# Changing a two-helix minibinder against a LytTR family regulator

The target is a LytTR family transcriptional regulator from Bacillales, possibly a single domain of it: MKVKIKLDPDLDREQAEISIREMTPAIRRAIQILQDGEKADKLQVMQGERAFLLGLDEIVYVLAGGDRCKVFTEEDEYDYKDTLKSFEYLSDDRTFIRISKSCVLNLDWIHYYEASFSGSLTVVFKNGHKEYVSRKYTRALKDRVLNRK

The starting binder has 74 residues: GELERQEETARESYDLFMFLHDAVMRRVDRMPSTPENRREKAEWMRELQRRKERFKRQFREKIRELREMMRRQQ

In silico complex, binder last:
């Protein structure tokens, strides 16, 4: 199927037009996703040559690596064949947050955190991996915390 | 002034810390309370609580210190 995307910032309502000769189960599922919202609940990833569908709730953090990402779950890592920005677009911004140029984390999977009153913050994951929240993204994170509730 | 900015930064850092604490506690609560996980879960909760209480104490001291400095500048 050919997909053509038109970005129009003046649209009042999101819309999709699908031209098909017959309804198929795949098209019916695509329509369901479009009608339920613009965010995915699963991500297609690779481990070597094998493809997997991960629930977004299984993802702990995502690290940029050039033109693709490493996606980490509690037990495994996978490749996502797109940019970190693309992942942000697909994910729920209530749960996933960008903390640096190279990292998006799932707030529900942070293991520990270390903070200072000068504003620095480090998040620690269960495997001992640490990521600093860069100064630029610390402000965005604080704004979400202060405005969310 | 500079001291007011430092207080604002400290308060924002405190709010962010408490938000993250609550998020991690929800993760711990989701962890199954099986015999295999019982010790790990208890140790995690204990460490989180210890870190929280230490940070709260340090925050109160920081705010007291900043407020005293502001009073001396009047």
């Amino acid at each position: 199927m050919k997909v053509k995307i038109k970005l129009d910032p003046d649209l009042d309502r999101e819309q999709a037009e699908i031209s098909i000769r017959e309804m198929t189960p795949a098209i019916r599922r695509a329509i369901q996703i479009l009608q339920d919202g613009e965010k995915a609940d699963k991500l297609q990833v690779m481990q070597g040559e094998r493809a997997f569908l991960l629930g977004l709730d299984e993802i702990v953090y995502v690290l940029a690596g050039g033109d693709r990402c490493k996606v980490f779950t509690e037990e495994d890592e996978y490749d996502y064949k797109d940019t970190l920005k693309s992942f942000e677009y697909l994910s729920d911004d209530r749960t996933f947050i960008r903390i640096s140029k190279s990292c998006v984390l799932n707030l529900d999977w942070i293991h520990y955190y270390e903070a200072s009153f000068s504003g620095s913050l480090t998040v620690v994951f269960k495997n001992g991996h640490k990521e600093y929240v860069s100064r630029k993204y610390t402000r965005a994170l604080k704004d979400r915390v202060l405005n969310r509730k | 002034g500079e001291l007011e900015r430092q207080e604002e930064t400290a308060r924002e850092s405190y709010d962010l810390f408490m938000f993250l604490h609550d998020a991690v506690m929800r993760r711990v609560d989701r962890m199954p309370s099986t015999p295999e996980n019982r010790r790990e879960k208890a140790e995690w909760m204990r460490e989180l609580q210890r870190r929280k209480e230490r940070f709260k104490r340090q925050f109160r001291e920081k705010i007291r210190e900043l407020r005293e400095m502001m009073r001396r500048q009047q």

The site centres on a target strand running from H111 to S116 and the following loop, which carries F117. Alongside lie target L121 and a helix bearing L141, K142, V145 and L146, with D108 and K126 at the edge.

All structures and changes in binding described here are computed, not measured. Each mutant is built from the best design so far, called the parent sequence, and replaces it only if predicted to be better. Changes always name binder residues.

## 1. S13L and F17K

Binder S13 hydrogen-bonds to the backbone of target S116, and binder F17 rests against target Y113. This mutant is predicted to bind far less tightly than the parent sequence, which stays. No reliable pose emerges. Leucine cannot make serine's side-chain hydrogen bond, and lysine puts a charge where a ring sat; either could be responsible.

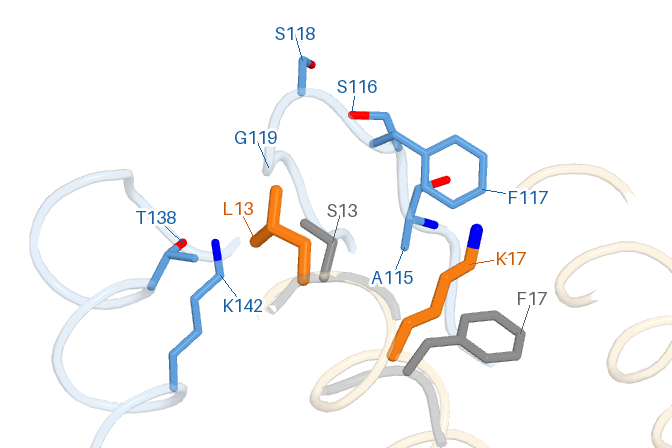
S13L and F17K laid onto the earlier pose near target A115, S116 and F117, with old side chains gray, new ones orange and target residues blue. These views use one predicted model apiece and draw its polar contacts as dashes; the text counts only contacts that most of the models share.

## 2. F17Y and L20R

Binder F17 and L20 both touch target Y113, and L20 also reaches target L121. If both changes are made, binding is expected to be much poorer, so they are dropped. The binder cannot be placed with confidence. Arginine in a nonpolar pocket is a likelier cause than tyrosine's added hydroxyl.

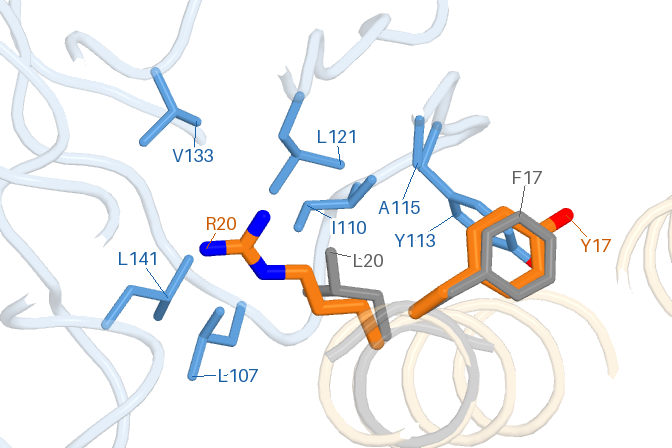
L20R and F17Y laid onto the earlier pose near target Y113, A115 and L121.

## 3. H21I and W44V

Binder H21 hydrogen-bonds to target Y113. Binder W44 lies against target H111 and Y112, bonding to the H111 backbone. The model suggests that these changes leave predicted affinity far higher, and the mutant becomes the parent sequence.

I21 only grazes target Y113, and V44 makes no lasting contact. Elsewhere, binder F17 gains target A115 and binder F19 gains target K142 and L146, while binder E12 and L16 lose contacts. Smaller side chains may let the helices settle differently, but neither change can be credited alone.

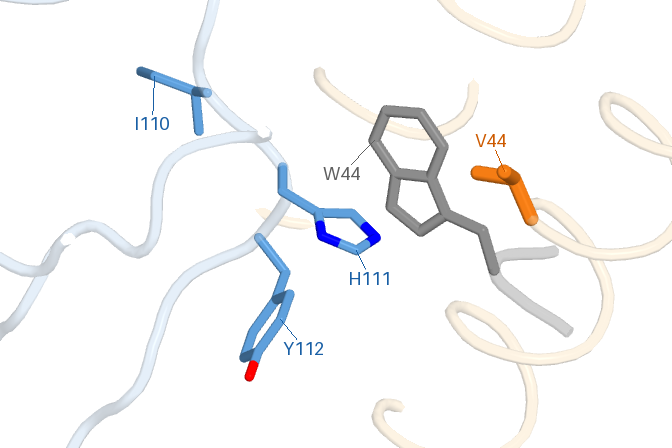
W44V beside target I110, H111 and Y112.

## 4. L20A and F59L

Binder L20 now nestles among target Y113, L121 and V145, and binder F59 meets target F117. This mutant is predicted to bind far less tightly and is discarded. Its pose is uncertain. Alanine probably leaves the pocket underfilled, though the ring at 59 is also lost.

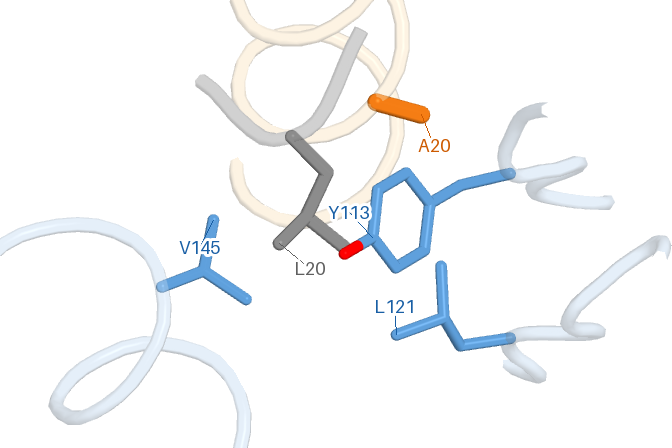
L20A with target Y113, L121 and V145.

## 5. A10V and S13E

Binder A10 sits against target F117, and binder S13 bonds to the target S116 backbone. With these changes, binding is expected to be much poorer, and the parent sequence stands. No dependable pose is found. Both side chains grow, suggesting crowding near the target loop, and glutamate cannot ordinarily donate a hydrogen bond as serine can.

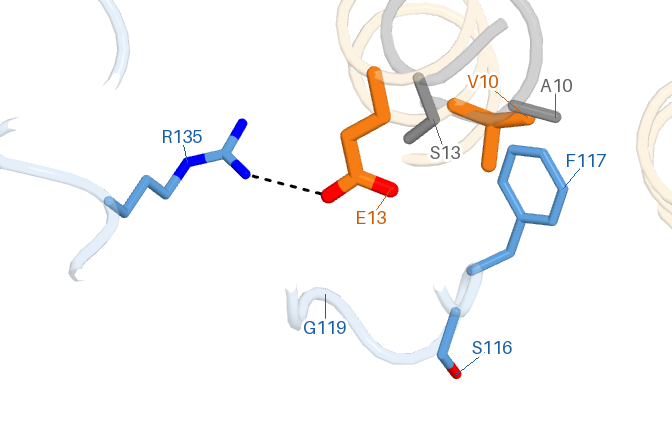
S13E and A10V near target S116, F117 and G119.

## 6. I21Q and V44R

Binder I21 brushes target Y113, while binder V44 has no steady partner. The modelled affinity is higher for this mutant, which becomes the parent sequence.

Q21 hydrogen-bonds to the backbone of target Y113, and R44 to that of target I110 and H111, despite the nearby positive charge of target K126. A strand's exposed edge offers backbone groups that polar side chains can satisfy, which may explain the gain.

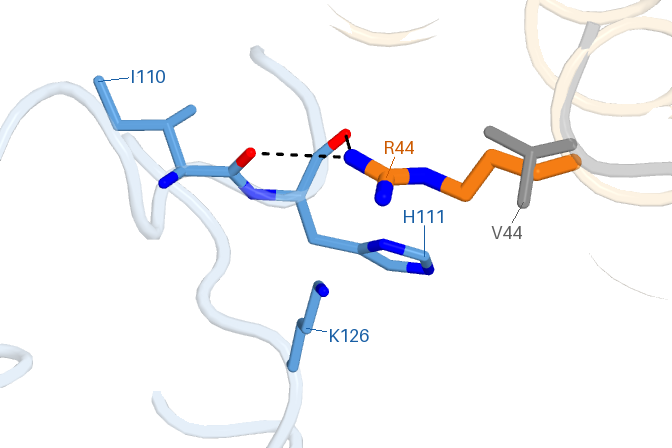
V44R with target I110, H111 and K126.

## 7. F17Y, Q21N, R39Q and Q58E

Binder F17 touches target Y113 and A115, binder Q21 bonds to the target Y113 backbone, and binder Q58 meets target F117. Binder R39 has no steady contact. This mutant is predicted to bind more tightly than the parent sequence, and all four changes carry forward.

N21 keeps the backbone bond and also nestles against target Y113, while Y17 retains only target A115. E58 still meets target F117, Q39 stays uninvolved, and binder L16 regains target L121. The shorter amide at 21 may fit more snugly, but its contribution is not isolated.

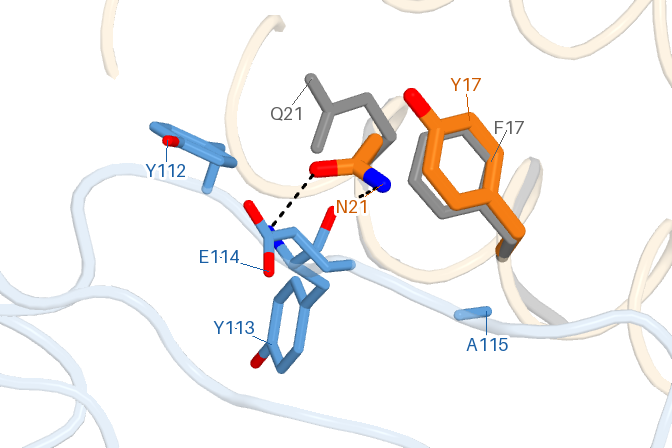
F17Y and Q21N along target Y112, Y113, E114 and A115.

## 8. A10L, F19Y, R27Q and E47G

Binder A10 touches target F117, and binder F19 covers target K142, V145 and L146. Binder R27 forms a salt bridge with target D108, and binder E47 skims target H111 and Y112. If these changes are made, binding is expected to be poorer, so none is kept.

L10 still meets target F117. Y19 bonds to the target K142 backbone but leaves V145 and L146, Q27 loses the salt bridge, and G47 has no steady contact. Lost nonpolar contact may matter, as may glycine's tendency to weaken a helix.

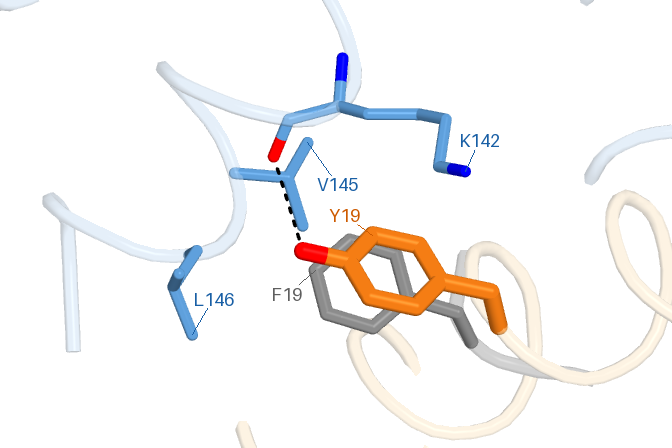
F19Y with target K142, V145 and L146.

## 9. L16I, L20F, R27P and F59Y

Binder L16 touches target L121, T138 and K142, and binder L20 sits among target Y113, L121, L141 and V145. Binder R27 pairs with target D108, and binder F59 meets target F117. The computed affinity is lower than before, leaving the parent sequence in place.

I16 keeps only target L121, F20 trades target V145 for T138 and K142, and Y59 stays against target F117. P27 loses the salt bridge, and binder N21 lets go of target Y113. The larger ring or a proline-distorted helix could be shifting the binder off the strand.

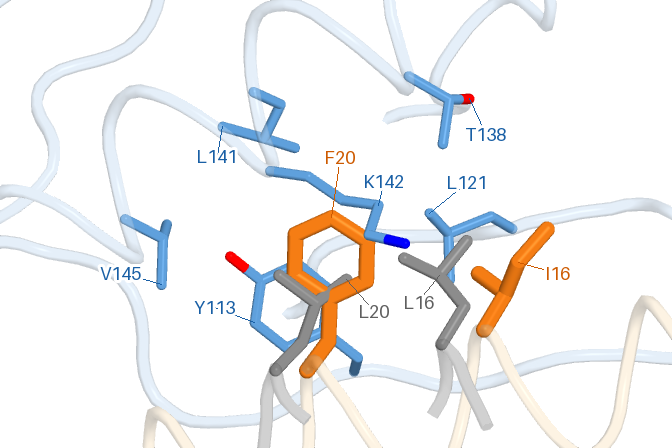
L20F and L16I among target Y113, L121, T138, L141, K142 and V145.

## 10. Y17F and R44W

Binder Y17 rests against target A115, and binder R44 hydrogen-bonds to target I110 and H111. This mutant is predicted to bind about as tightly as the parent sequence, which stays. F17 keeps target A115, and W44 bonds to the target H111 backbone. Both are the starting residues, which hints that the earlier gains owe more to other positions, perhaps 21.

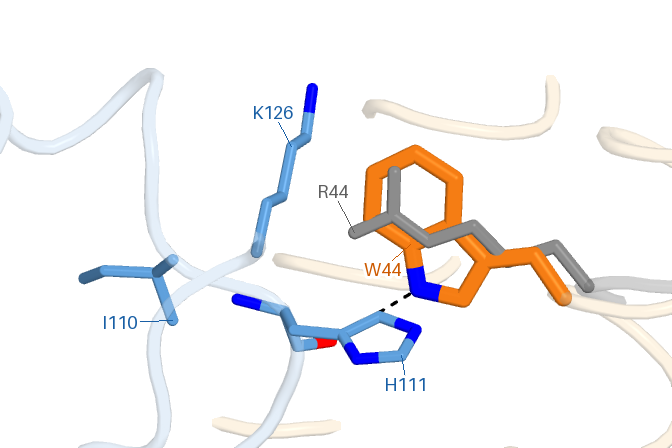
R44W beside target I110, H111 and K126.

## 11. L20Y, V24F, R27E and R44N

Binder L20 fills its pocket, binder V24 touches target Y113, and binder R27 and R44 engage target D108 and H111 respectively. With these changes, binding is expected to be much poorer, and they are dropped.

The binder adopts a different pose, with Y20 at target A64 and G65 and the other new residues making no steady contact. Larger rings may not fit the original site, and E27 would face the like charge of target D108.

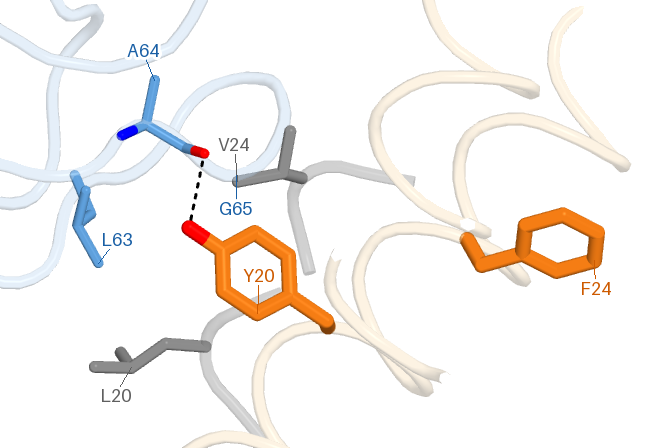
L20Y and V24F near target L63, A64 and G65, with the old binder laid onto the new pose.

## 12. F59I and K62V

Binder F59 and K62 both lie against target F117. This pair lowers the modelled affinity, so the parent sequence stands. Both replacements still touch that ring, but binder A10 loses it. Short, β-branched side chains may enclose it less well, and they are less suited to helices.

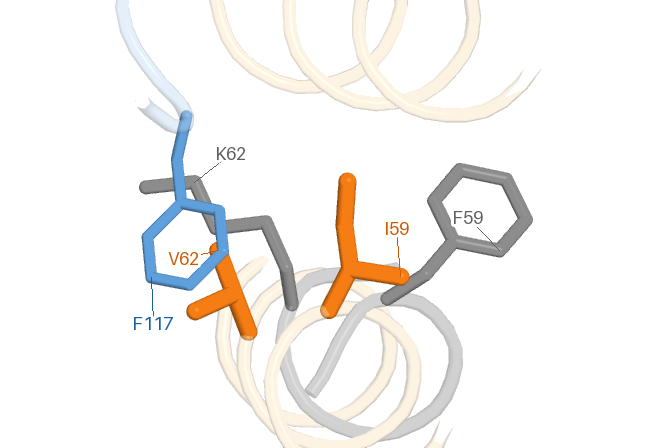
F59I and K62V around target F117.

## 13. R44L and F55D

Binder R44 bonds to target I110 and H111, while binder F55 covers target A115 and F117. This mutant is predicted to bind far less tightly and is discarded.

L44 hardly reaches target H111, D55 has no stable contact, and binder L16, R27 and E58 lose interactions too. Since the interface has already tolerated valine at 44, the likelier cause is a carboxylate facing the nonpolar patch at 55.

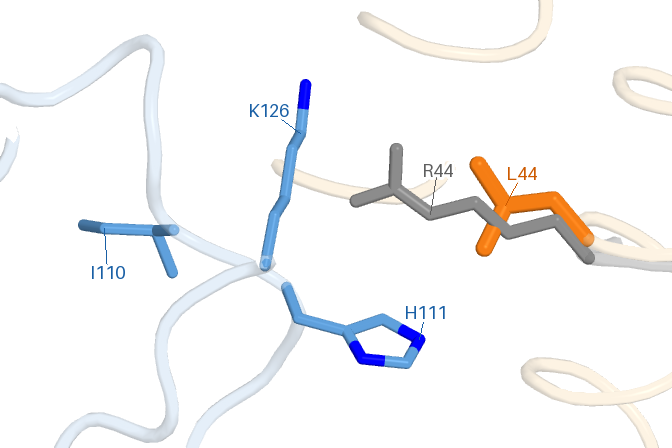
R44L near target I110, H111 and K126.

## 14. F19V and R44M

Binder F19 spans target K142, V145 and L146, and binder R44 bonds to the target strand's edge. If these changes are made, binding is expected to be comparable, and the parent sequence stays.

V19 keeps target K142 and L146, but M44 loses the hydrogen bonds, as does binder N21. Binder A23 now meets target V145, and binder D15 forms a salt bridge with target K142, perhaps compensating.

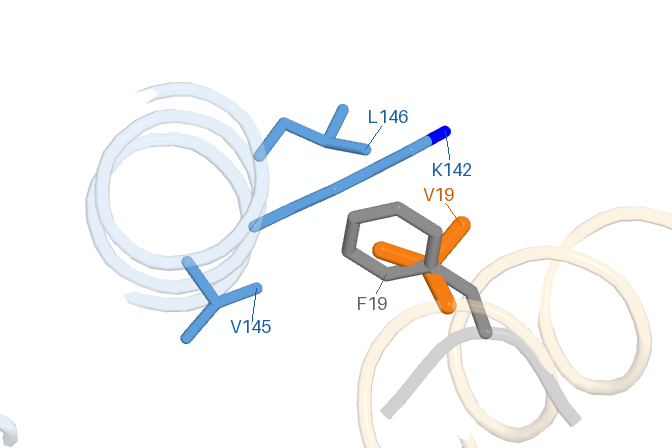
F19V with target K142, V145 and L146.

## 15. L16E and F59L

Binder L16 touches target L121, T138 and K142, and binder F59 touches target F117. The computed affinity stays about where it was, so neither change is kept.

E16 forms a salt bridge with target K142, possibly offsetting lost nonpolar contact, and L59 retains target F117. This tolerance of F59L points toward L20A as the problem in mutant 4.

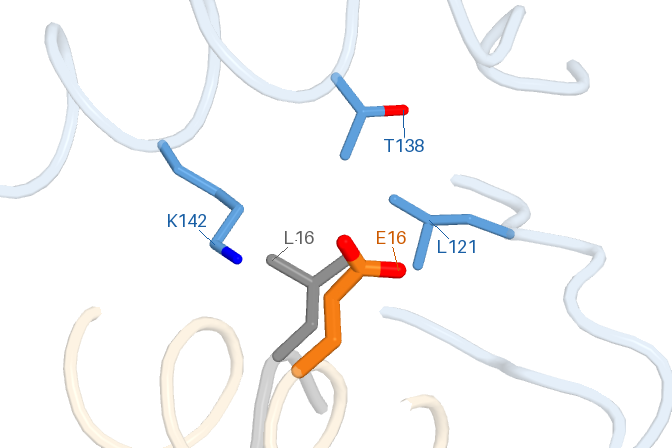
L16E with target L121, T138 and K142.

## 16. R44Q and K62I

Binder R44 bonds to target I110 and H111, and binder K62 lies along target F117. This mutant is predicted to bind about as tightly as the parent sequence, which is retained. Q44 has no steady contact, though binder R27 picks up the target I110 backbone. I62 still touches target F117, suggesting that lysine's carbon chain matters more here than its charge.

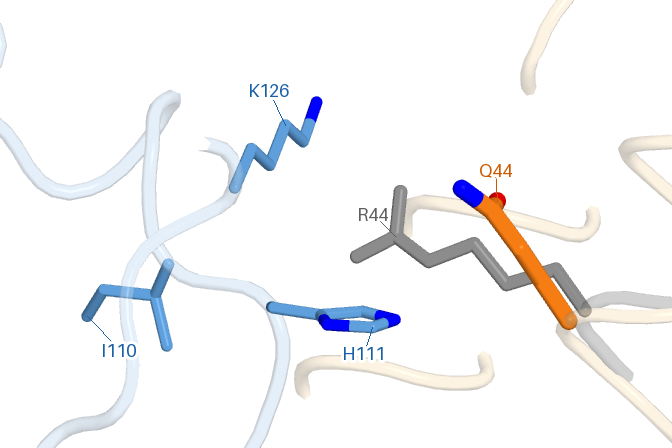
R44Q near target I110, H111 and K126.

## 17. Q6R, L20Q, R27Q and F55E

Binder Q6 grazes target F117, binder L20 fills its pocket, binder R27 pairs with target D108, and binder F55 covers target A115 and F117. With these changes, binding is expected to be much poorer, and all are dropped. No trustworthy pose results. Polar groups at 20 and 55 plausibly spoil both nonpolar patches at once.

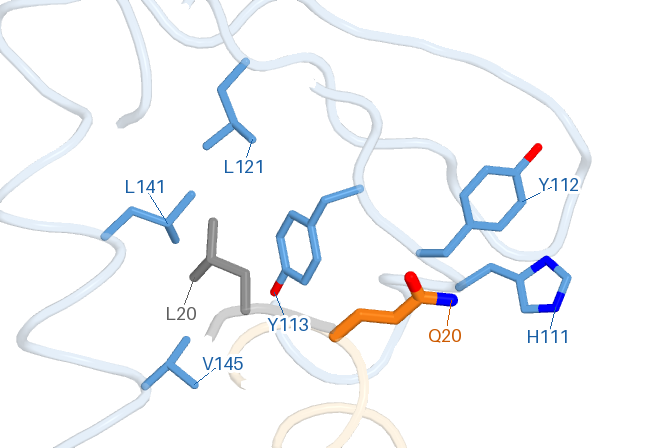
L20Q among target Y113, L121, L141 and V145.

## 18. R44V and E58D

Binder R44 bonds to target I110 and H111, and binder E58 touches target F117. The modelled affinity is about the same as before, so the parent sequence stays. D58 keeps its contact, while V44 has none that lasts. Arginine's hydrogen bonds therefore seem dispensable, which points toward Q21 as the source of the gain in mutant 6.

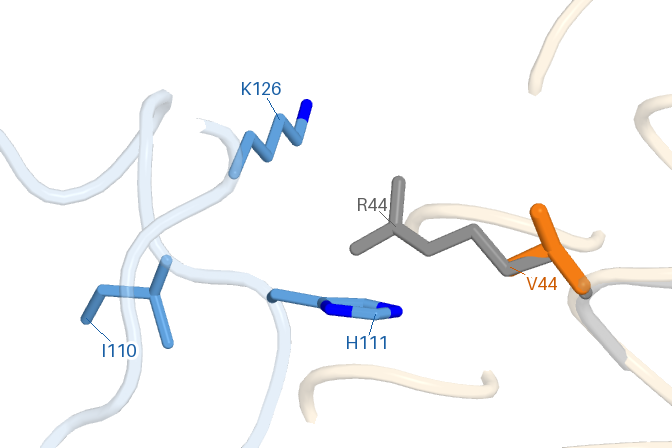
R44V near target I110, H111 and K126.

## 19. L16N and R27A

Binder L16 touches target L121, T138 and K142, and binder R27 pairs with target D108. This mutant is predicted to bind about as tightly as the parent sequence and does not replace it.

N16 hydrogen-bonds to target K142, A27 loses the salt bridge, and binder E12 forms one with target R135. Charge pairs at the rim appear interchangeable, so losing R27 is unlikely by itself to explain the earlier setbacks.

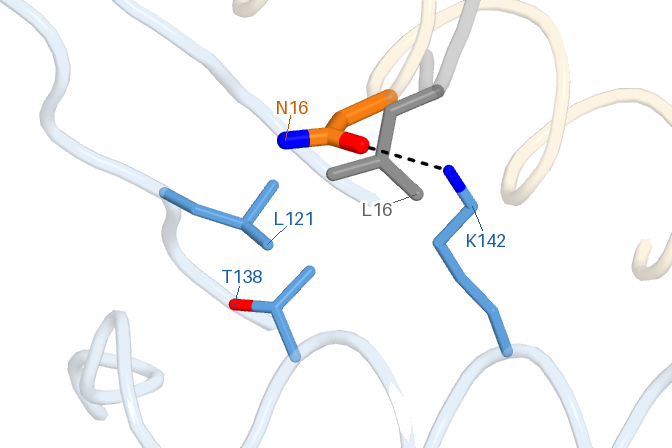
L16N with target L121, T138 and K142.

## What this target wants from a binder

The best design is mutant 7, which has a confidently modelled interface and is predicted to bind far better than the start: GELERQEETARESYDLYMFLNDAVMRRVDRMPSTPENRQEKAERMRELQRRKERFKREFREKIRELREMMRRQQ

It differs from the starting binder by F17Y, H21N, R39Q, W44R and Q58E.

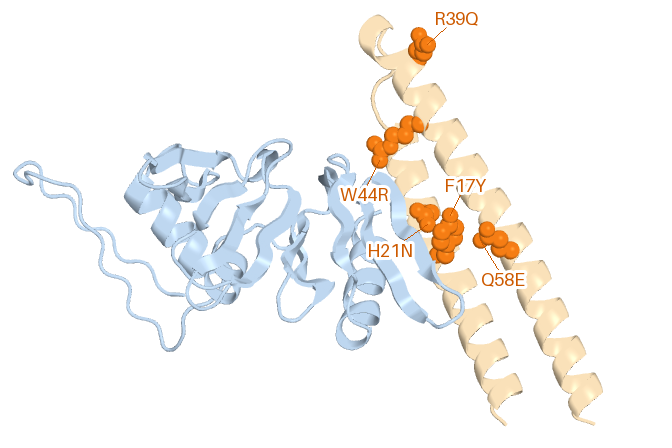
The final complex, with the target pale blue, the binder pale orange and side chains that differ from the start as orange spheres.

Because changes always come in groups, the preferences of single positions are inferred. The predictions favor two nonpolar anchors: binder L20 in the pocket of target Y113, L121, L141 and V145, and binder F55 over target A115 and F117. Binder A10, F59 and K62 help surround target F117, with leucine tolerated at 59 and isoleucine at 62.

Along the target strand, the predictions favor a small hydrogen-bond donor at binder 13, phenylalanine or tyrosine at 17, and an amide at 21 that reaches the target Y113 backbone. Binder 19 suits a nonpolar side chain facing the target helix. Binder 16 can be nonpolar or a polar partner for target K142, and positions 27 and 44 are forgiving despite their salt bridge and hydrogen bonds.

The predictions disfavor shrinking, enlarging or adding polarity to binder L20, placing an acid at 55, and putting a larger residue at 13. Proline or glycine within the binder's helices is also best avoided.